The target is a DsrE/DsrF-like family protein from Bacillota.

Target sequence: MKVIYHIDETDRWPLVLGNVKNMNAYYKEAKENCMIEVLANSAAVEGYALSSPEHETAMKTLSEEGIRFAACGNALKGTGLTKADIFDFVTVVPAGVVELAERQAEGYAYIRP

Starting minibinder: MTASELERFIEQFIEINRIGIGKMEDPKEARAQREYAEELLEFMRGQLKALEEAEAAEAESSS

Modelled complex:
Amino acid sequence: MKVIYHIDETDRWPLVLGNVKNMNAYYKEAKENCMIEVLANSAAVEGYALSSPEHETAMKTLSEEGIRFAACGNALKGTGLTKADIFDFVTVVPAGVVELAERQAEGYAYIRP
Amino acid sequence: MTASELERFIEQFIEINRIGIGKMEDPKEARAQREYAEELLEFMRGQLKALEEAEAAEAESSS
């Protein structure tokens, strides 16, 4: 199974991470592969900032379990963040809408606009 | 992705959330996750409807 989550509001991080945790746990217990990506756009990229570390441990644990965390490069520029300013396990993609389109072309289920 | 494939994922998504939310000890967190899951489900059901309509239109034009 392949799934991409889209988050664009910073205060939604607890909800997104809780749902991702449940999704990951289900497929792990079923012993099935599930490729999970979380794409942050707009202000939500601030949740990846070293200066705002409240979710770092949860994200790092999920990343170690195979969850991909991605940040829209255009959104980082808009918030004044560079790759040096965010968690090292986060992947920067040039444009969030392109990432969404490419993952769906690869068969990812799209969760949330 | 086909309408059938999305419909199967939606069924799995419902079950995933039922199990995961059922394990939550904090009632406020469980309620928040339940409400969030309903938002996500509404979005996916909209996608399913669009796929079903597109597939029906293609079937009509190919007969």
């Amino acid at each position: 199974m392949k799934v991409i989550y889209h988050i664009d509001e910073t205060d939604r991080w607890p909800l997104v991470l809780g749902n991702v945790k449940n999704m990951n746990a289900y497929y792990k217990e079923a012993k099935e592969n599930c490729m999970i990506e979380v794409l942050a756009n707009s202000a939500a990229v601030e949740g990846y900032a070293l200066s705002s570390p409240e979710h770092e441990t949860a994200m790092k644990t999920l990343s170690e379990e195979g969850i991909r965390f991605a940040a829209c490069g255009n959104a980082l520029k808009g918030t004044g963040l560079t790759k040096a300013d965010i968690f090292d396990f986060v992947t920067v993609v040039p444009a969030g809408v392109v990432e969404l389109a490419e993952r769906q072309a690869e068969g990812y289920a799209y969760i949330r606009p | 992705m086909t309408a059938s494939e999305l419909e199967r994922f939606i069924e799995q998504f419902i079950e995933i959330n039922r199990i995961g939310i059922g394990k939550m000890e904090d009632p406020k967190e469980a309620r928040a996750q339940r409400e969030y899951a309903e938002e996500l489900l509404e979005f996916m059901r909209g996608q399913l409807k669009a796929l079903e309509e597109a597939e029906a239109a293609e079937a009509e034009s190919s007969s």

All structures and binding effects below were computed, and none was measured experimentally.

## Mutant 1

The starting binder, the first incumbent, received p.Glu15Met in helix 1 and p.Met44Ile in helix 2. Glu15 had no steady contact, while Met44 grazed target Tyr110 and Ile111. The pair was predicted to weaken binding greatly. No reliable pose emerged, a result these sparse contacts did not explain.

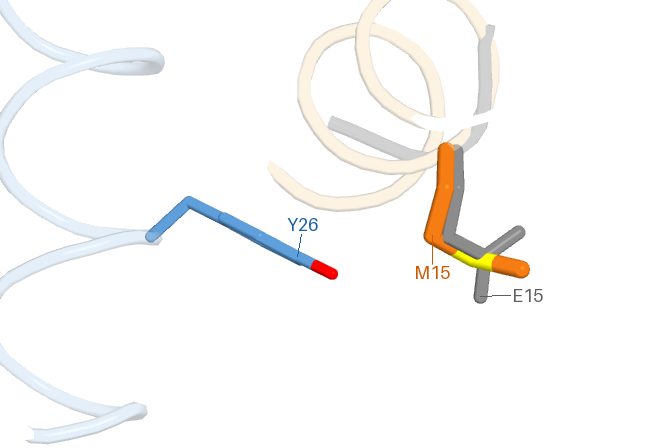
Binder p.Glu15Met near target Tyr26, overlaid on the incumbent's pose, with the old side chain gray, the new orange and target residues blue. Only one of the repeated predictions is pictured each time, with dashes for its possible hydrogen bonds; a bond that most other predictions lack is treated as absent in the text.

## Mutant 2

Next came p.Ile19Leu and p.Phe43Tyr. Ile19 lay against target Tyr26, and Phe43 against target Tyr110 and Arg112. Predicted binding was essentially unchanged, and the incumbent stayed. Leu19 and Tyr43 kept the tyrosine contacts, perhaps enough to compensate for losing target Arg112 and some interactions elsewhere.

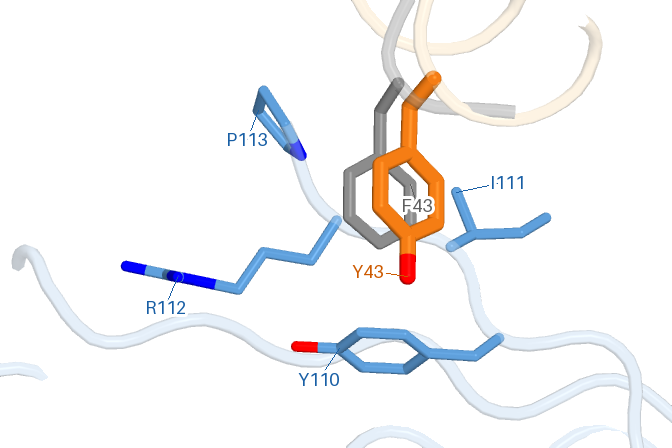
Binder p.Phe43Tyr with target Tyr110, Ile111 and Arg112.

## Mutant 3

In helix 2, p.Ala37Asn changed a residue without steady contacts, and p.Leu40Asp changed one resting on target Ile111. Together they were predicted to weaken binding. The pose was uncertain, but a carboxylate beside isoleucine would plausibly shed water without finding a polar partner.

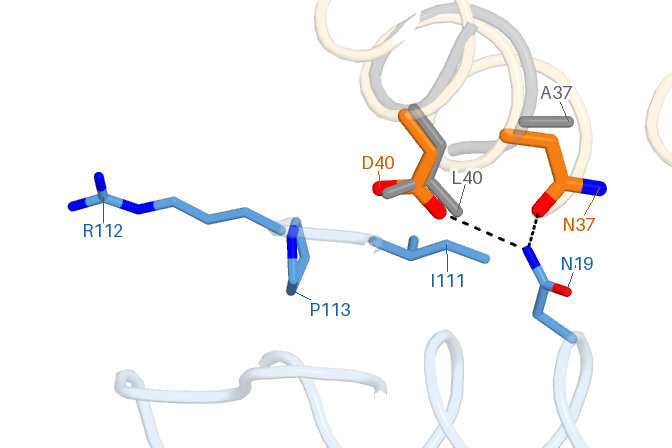
Binder p.Leu40Asp and p.Ala37Asn near target Asn19, Ile111 and Arg112.

## Mutant 4

Here p.Phe9Glu accompanied p.Ala37Glu. Unlike Ala37, Phe9 was well engaged, touching target Met1, Val3, Met23, Ala109 and Ile111. Much weaker binding was predicted. Although the complex could not be modelled confidently, putting a charge in this hydrophobic patch was the likeliest cause.

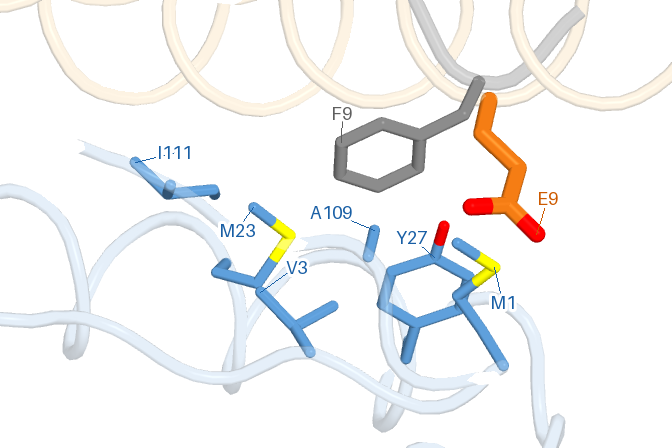
Binder p.Phe9Glu, overlaid on the incumbent's pose, among target Met1, Val3, Met23 and Ile111.

## Mutant 5

Helix 1 received p.Gln12Glu and p.Ile19Phe. Gln12 hydrogen-bonded to target Tyr27, and Ile19 touched target Tyr26. The replacements were predicted to strengthen binding, and this mutant became the incumbent. Glu12 kept the hydrogen bond and reached target Met1, while Phe19 added target Glu29. Binder Gln33 gained a hydrogen bond to target Asn19. A charged acceptor for the tyrosine hydroxyl or broader ring contact could each have helped.

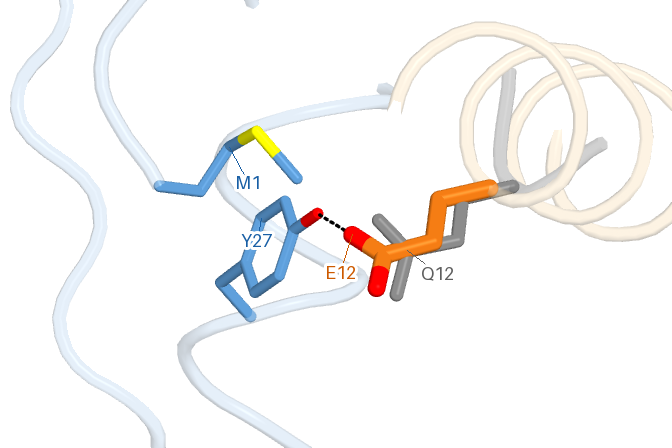
Binder p.Gln12Glu with target Met1 and Tyr27.

## Mutant 6

The reversion p.Phe19Ile was paired with p.Arg31Glu. Phe19 touched target Tyr26 and Glu29, whereas Arg31 had no steady partner. This combination was predicted to weaken binding. Ile19 retained only target Tyr26, and Glu31 made no steady contact. The charge reversal may have acted indirectly, but the contacts did not establish a cause.

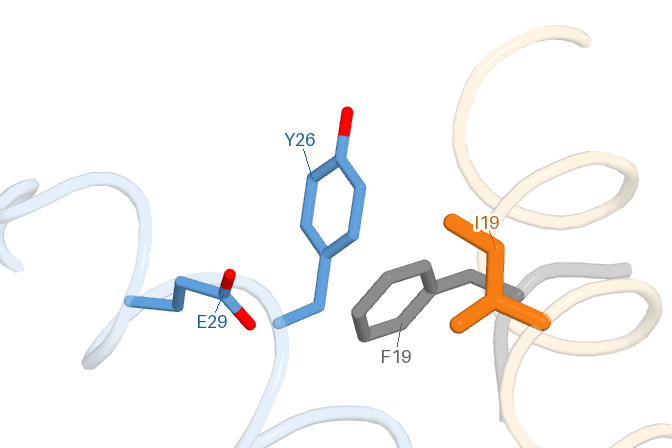
Binder p.Phe19Ile with target Tyr26 and Glu29.

## Mutant 7

This mutant carried p.Glu15Leu and p.Tyr36Trp. Glu15 now leaned on target Tyr26, and Tyr36 nestled among target Arg12, Leu15, Val16 and Asn19. The prediction was a large weakening of binding. No dependable pose was found; possibly the larger indole did not fit the tyrosine's site.

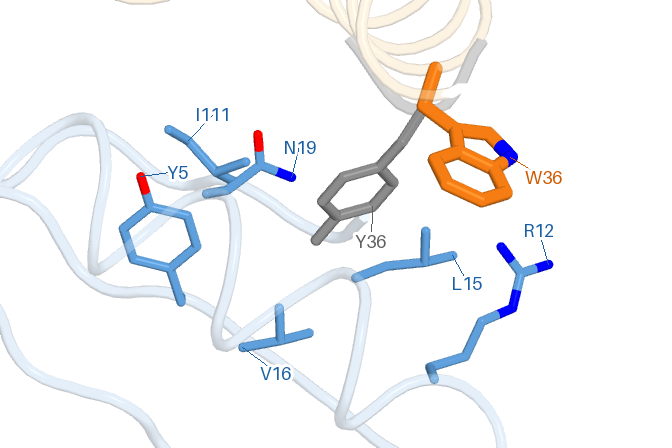
Binder p.Tyr36Trp with target Arg12, Leu15, Val16 and Asn19.

## Mutant 8

With p.Ile16Phe and p.Leu40Arg, both helices changed. Ile16 contacted target Met23, Tyr26 and Tyr27, and Leu40 contacted target Ile111. Binding was predicted to weaken sharply. The binder's placement was unresolved, though Phe16 may have crowded its site, and Arg40 would have brought positive charge near target Arg112.

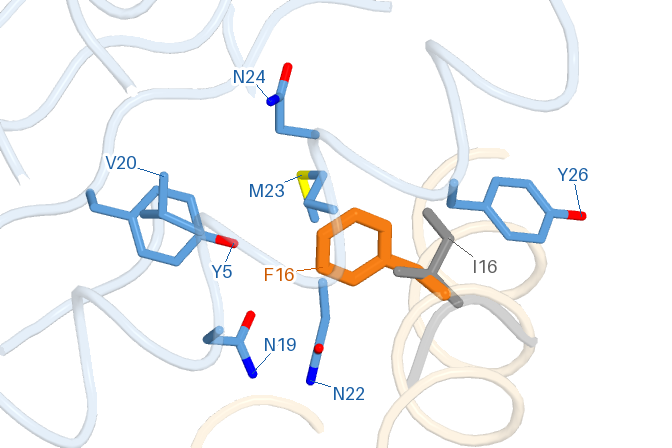
Binder p.Ile16Phe, overlaid on the incumbent's pose, near target Asn22, Met23 and Tyr26.

## Mutant 9

Here p.Phe19Ile returned alongside p.Leu40Ile. Phe19 met target Tyr26 and Glu29, and Leu40 met target Ile111. The pair was predicted to strengthen binding greatly, giving a new incumbent. Ile19 kept only target Tyr26, while Ile40 touched both target Ile111 and Arg112. Binder Ile16 regained target Asn22, and binder Glu12 settled against target Tyr27, despite nearby target Glu32.

The same reversion had appeared in mutant 6, so the different outcomes pointed to its partners. Isoleucine's branching may have suited position 40, although that replacement was never tested alone.

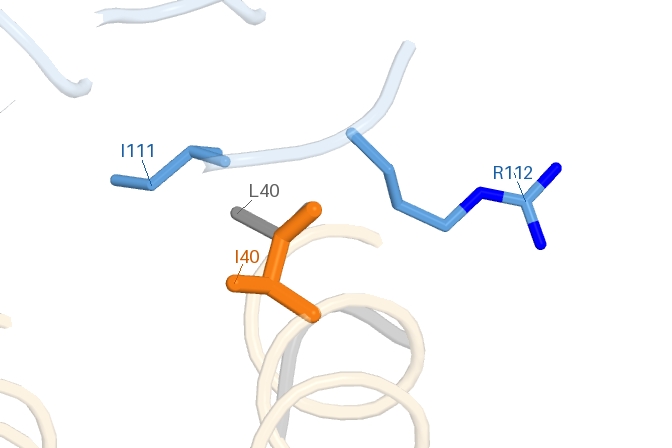
Binder p.Leu40Ile with target Ile111 and Arg112.

## Mutant 10

The replacements were p.Glu12Asp and p.Tyr36Lys. Glu12 hydrogen-bonded to target Tyr27, while Tyr36 lay among target Arg12, Leu15, Val16 and Asn19. They were predicted to weaken binding severely. No trustworthy pose resulted. Aspartate may have been too short, and lysine would have traded a broad ring for a charge near target Arg12.

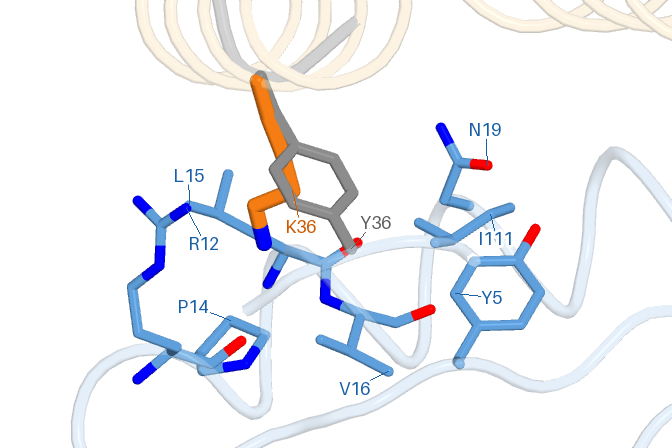
Binder p.Tyr36Lys, overlaid on the incumbent's pose, with target Arg12, Leu15 and Val16.

## Mutant 11

Next, p.Glu12His joined p.Gln33Phe. Glu12 bonded to target Tyr27, and Gln33 hydrogen-bonded to target Asn19 and the backbone of target Leu15. Weaker binding was predicted. His12 preserved its hydrogen bond, but Phe33 merely rested against target Leu15 and Gly18. Losing the amide's hydrogen bonds probably contributed.

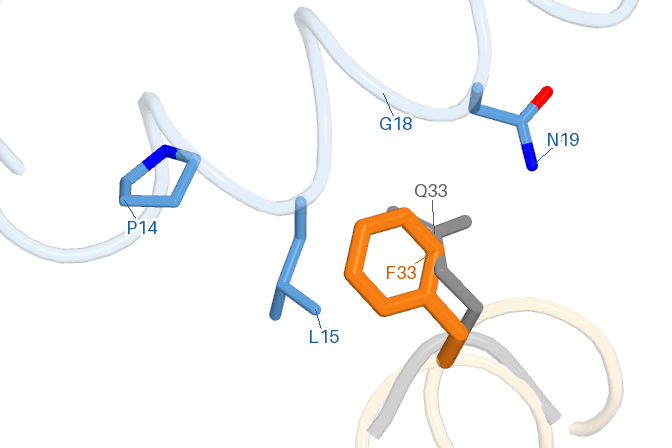
Binder p.Gln33Phe with target Leu15, Gly18 and Asn19.

## Mutant 12

This mutant combined p.Glu15Met, at a contact with target Tyr26, and p.Tyr36Asp, in the site around target Arg12, Leu15 and Val16. It was predicted to weaken binding considerably. The pose was unreliable. Aspartate might complement arginine but could hardly cover the nonpolar neighbors; Met15, also present in mutant 1, remained another suspect.

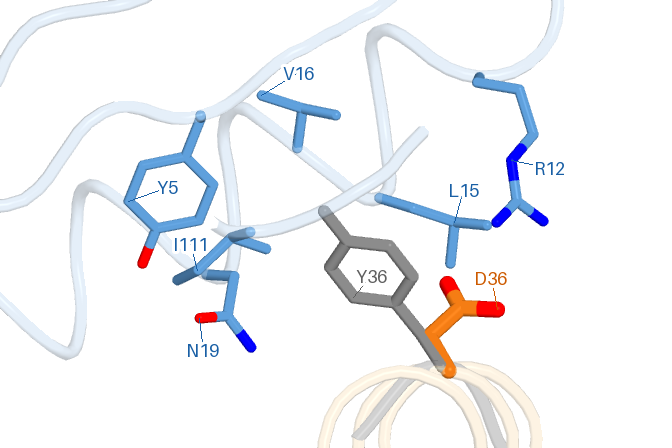
Binder p.Tyr36Asp, overlaid on the incumbent's pose, with target Arg12, Leu15 and Val16.

## Mutant 13

Both p.Phe9Glu and p.Phe43Tyr were revisited. Phe9 occupied the hydrophobic patch around target Val3 and Met23, and Phe43 touched target Tyr110 and Arg112. Predicted binding weakened dramatically, and no convincing complex emerged. Since Tyr43 had been tolerated in mutant 2, Glu9 was the more probable cause.

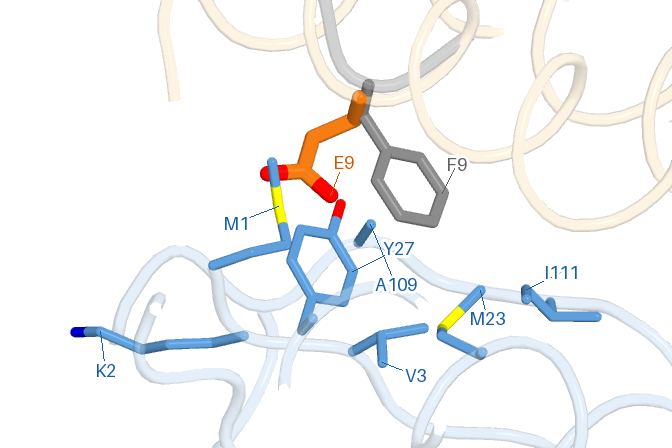
Binder p.Phe9Glu, overlaid on the incumbent's pose, among target Val3, Met23, Ala109 and Ile111.

## Mutant 14

Here p.Phe9Trp enlarged the ring in that same patch, while p.Ile40Val shortened the side chain touching target Ile111 and Arg112. The changes were predicted to weaken binding greatly. Trp9 kept the phenylalanine's partners, but Val40 lost target Arg112, and binder Ile16 lost target Asn22. Extra bulk at one site or too little at the other may have loosened the fit.

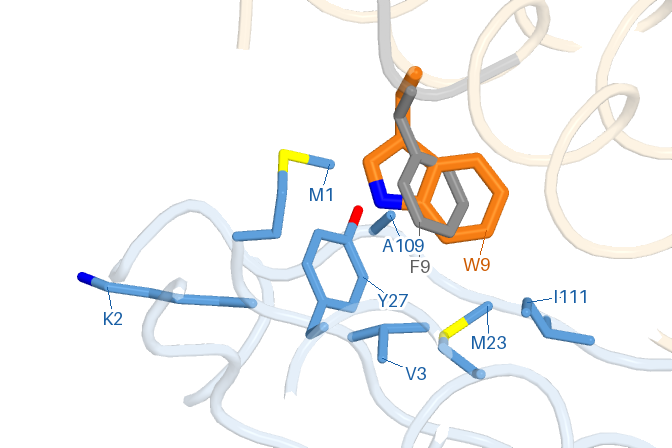
Binder p.Phe9Trp with target Met1, Val3, Met23, Ala109 and Ile111.

## Mutant 15

The replacements p.Gly20Gln and p.Gln47Trp concerned lightly engaged residues: Gly20 brushed target Asn22, and Gln47 brushed target Gln104 and Tyr110. A large weakening of binding was predicted. The pose remained undetermined, but light contact need not mean spare room, and either larger side chain could have clashed.

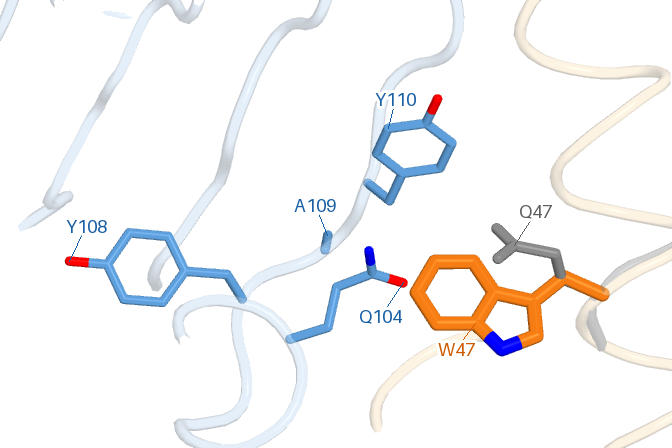
Binder p.Gln47Trp, overlaid on the incumbent's pose, near target Gln104 and Tyr110.

## Mutant 16

In helix 1, p.Phe9Trp was combined with p.Phe13Leu. Both phenylalanines touched target Met23 and Ile111, with Phe9 extending across the hydrophobic patch. This was predicted to weaken binding drastically. Trp9 gained target Lys2 but lost target Ile111, and Leu13 only skimmed target Met23. The original rings apparently covered this surface better.

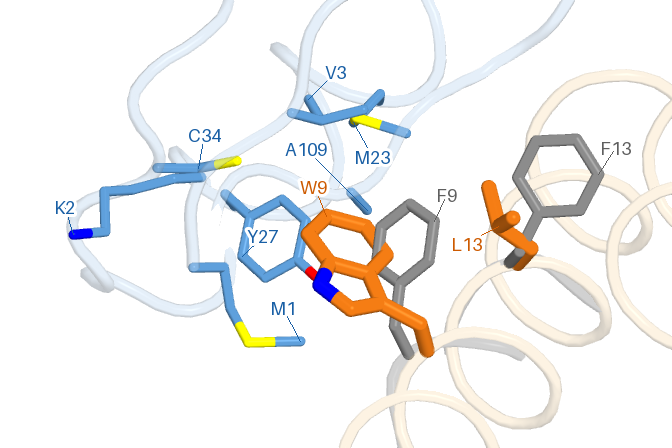
Binder p.Phe9Trp and p.Phe13Leu with target Lys2, Val3, Met23 and Ala109.

## Mutant 17

Here p.Ile16Gly accompanied p.Gly20Gln. Ile16 contacted target Asn22, Met23, Tyr26 and Tyr27, while Gly20 just reached target Asn22. Far weaker binding was predicted, with no credible pose. Glycine would have removed a central side chain and could have destabilized the helix, while Gln20 may again have lacked room.

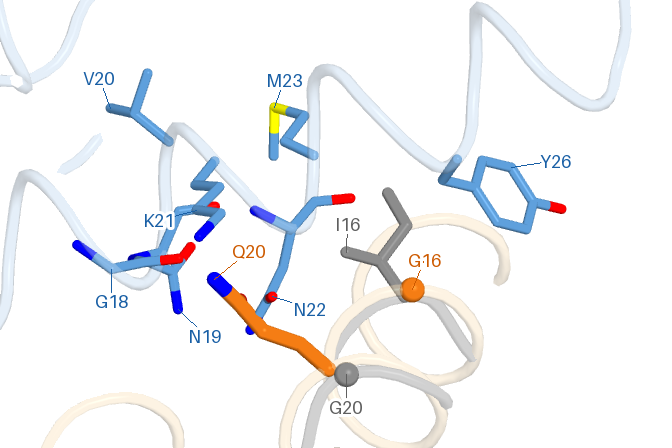
Binder p.Ile16Gly and p.Gly20Gln, overlaid on the incumbent's pose, near target Asn22, Met23 and Tyr26.

## What the predictions favored

The best design was mutant 9, which differed from the start by p.Gln12Glu and p.Leu40Ile. Its interface was modelled confidently, and its predicted binding was much stronger.

Final minibinder: MTASELERFIEEFIEINRIGIGKMEDPKEARAQREYAEEILEFMRGQLKALEEAEAAEAESSS

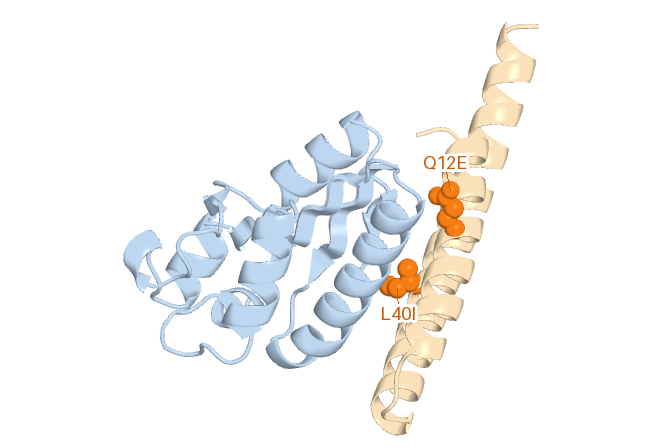
The final complex, with the target pale blue, the binder pale orange and side chains differing from the start as orange spheres.

The predictions favored a closely fitted nonpolar center: binder Phe9 and Phe13 over target Met23 and Ile111, Ile16 against the target helix bearing Tyr26, and Ile40 beside target Ile111 and Arg112. Binder Tyr36 covered target Leu15 and Val16. Around these, the favored polar contacts joined binder Glu12 to target Tyr27, binder Gln33 to target Asn19 and the Leu15 backbone, and binder Glu39 to target Arg12. Binder positions 19 and 43 appeared more tolerant of similar hydrophobic or aromatic side chains.

Because replacements came in pairs, individual preferences remained inferences. The predictions argued against charge at binder positions 9, 36 and 40, larger side chains at 9, 16, 20 and 36, smaller ones at 13, 16 and 40, and loss of hydrogen bonding at 33.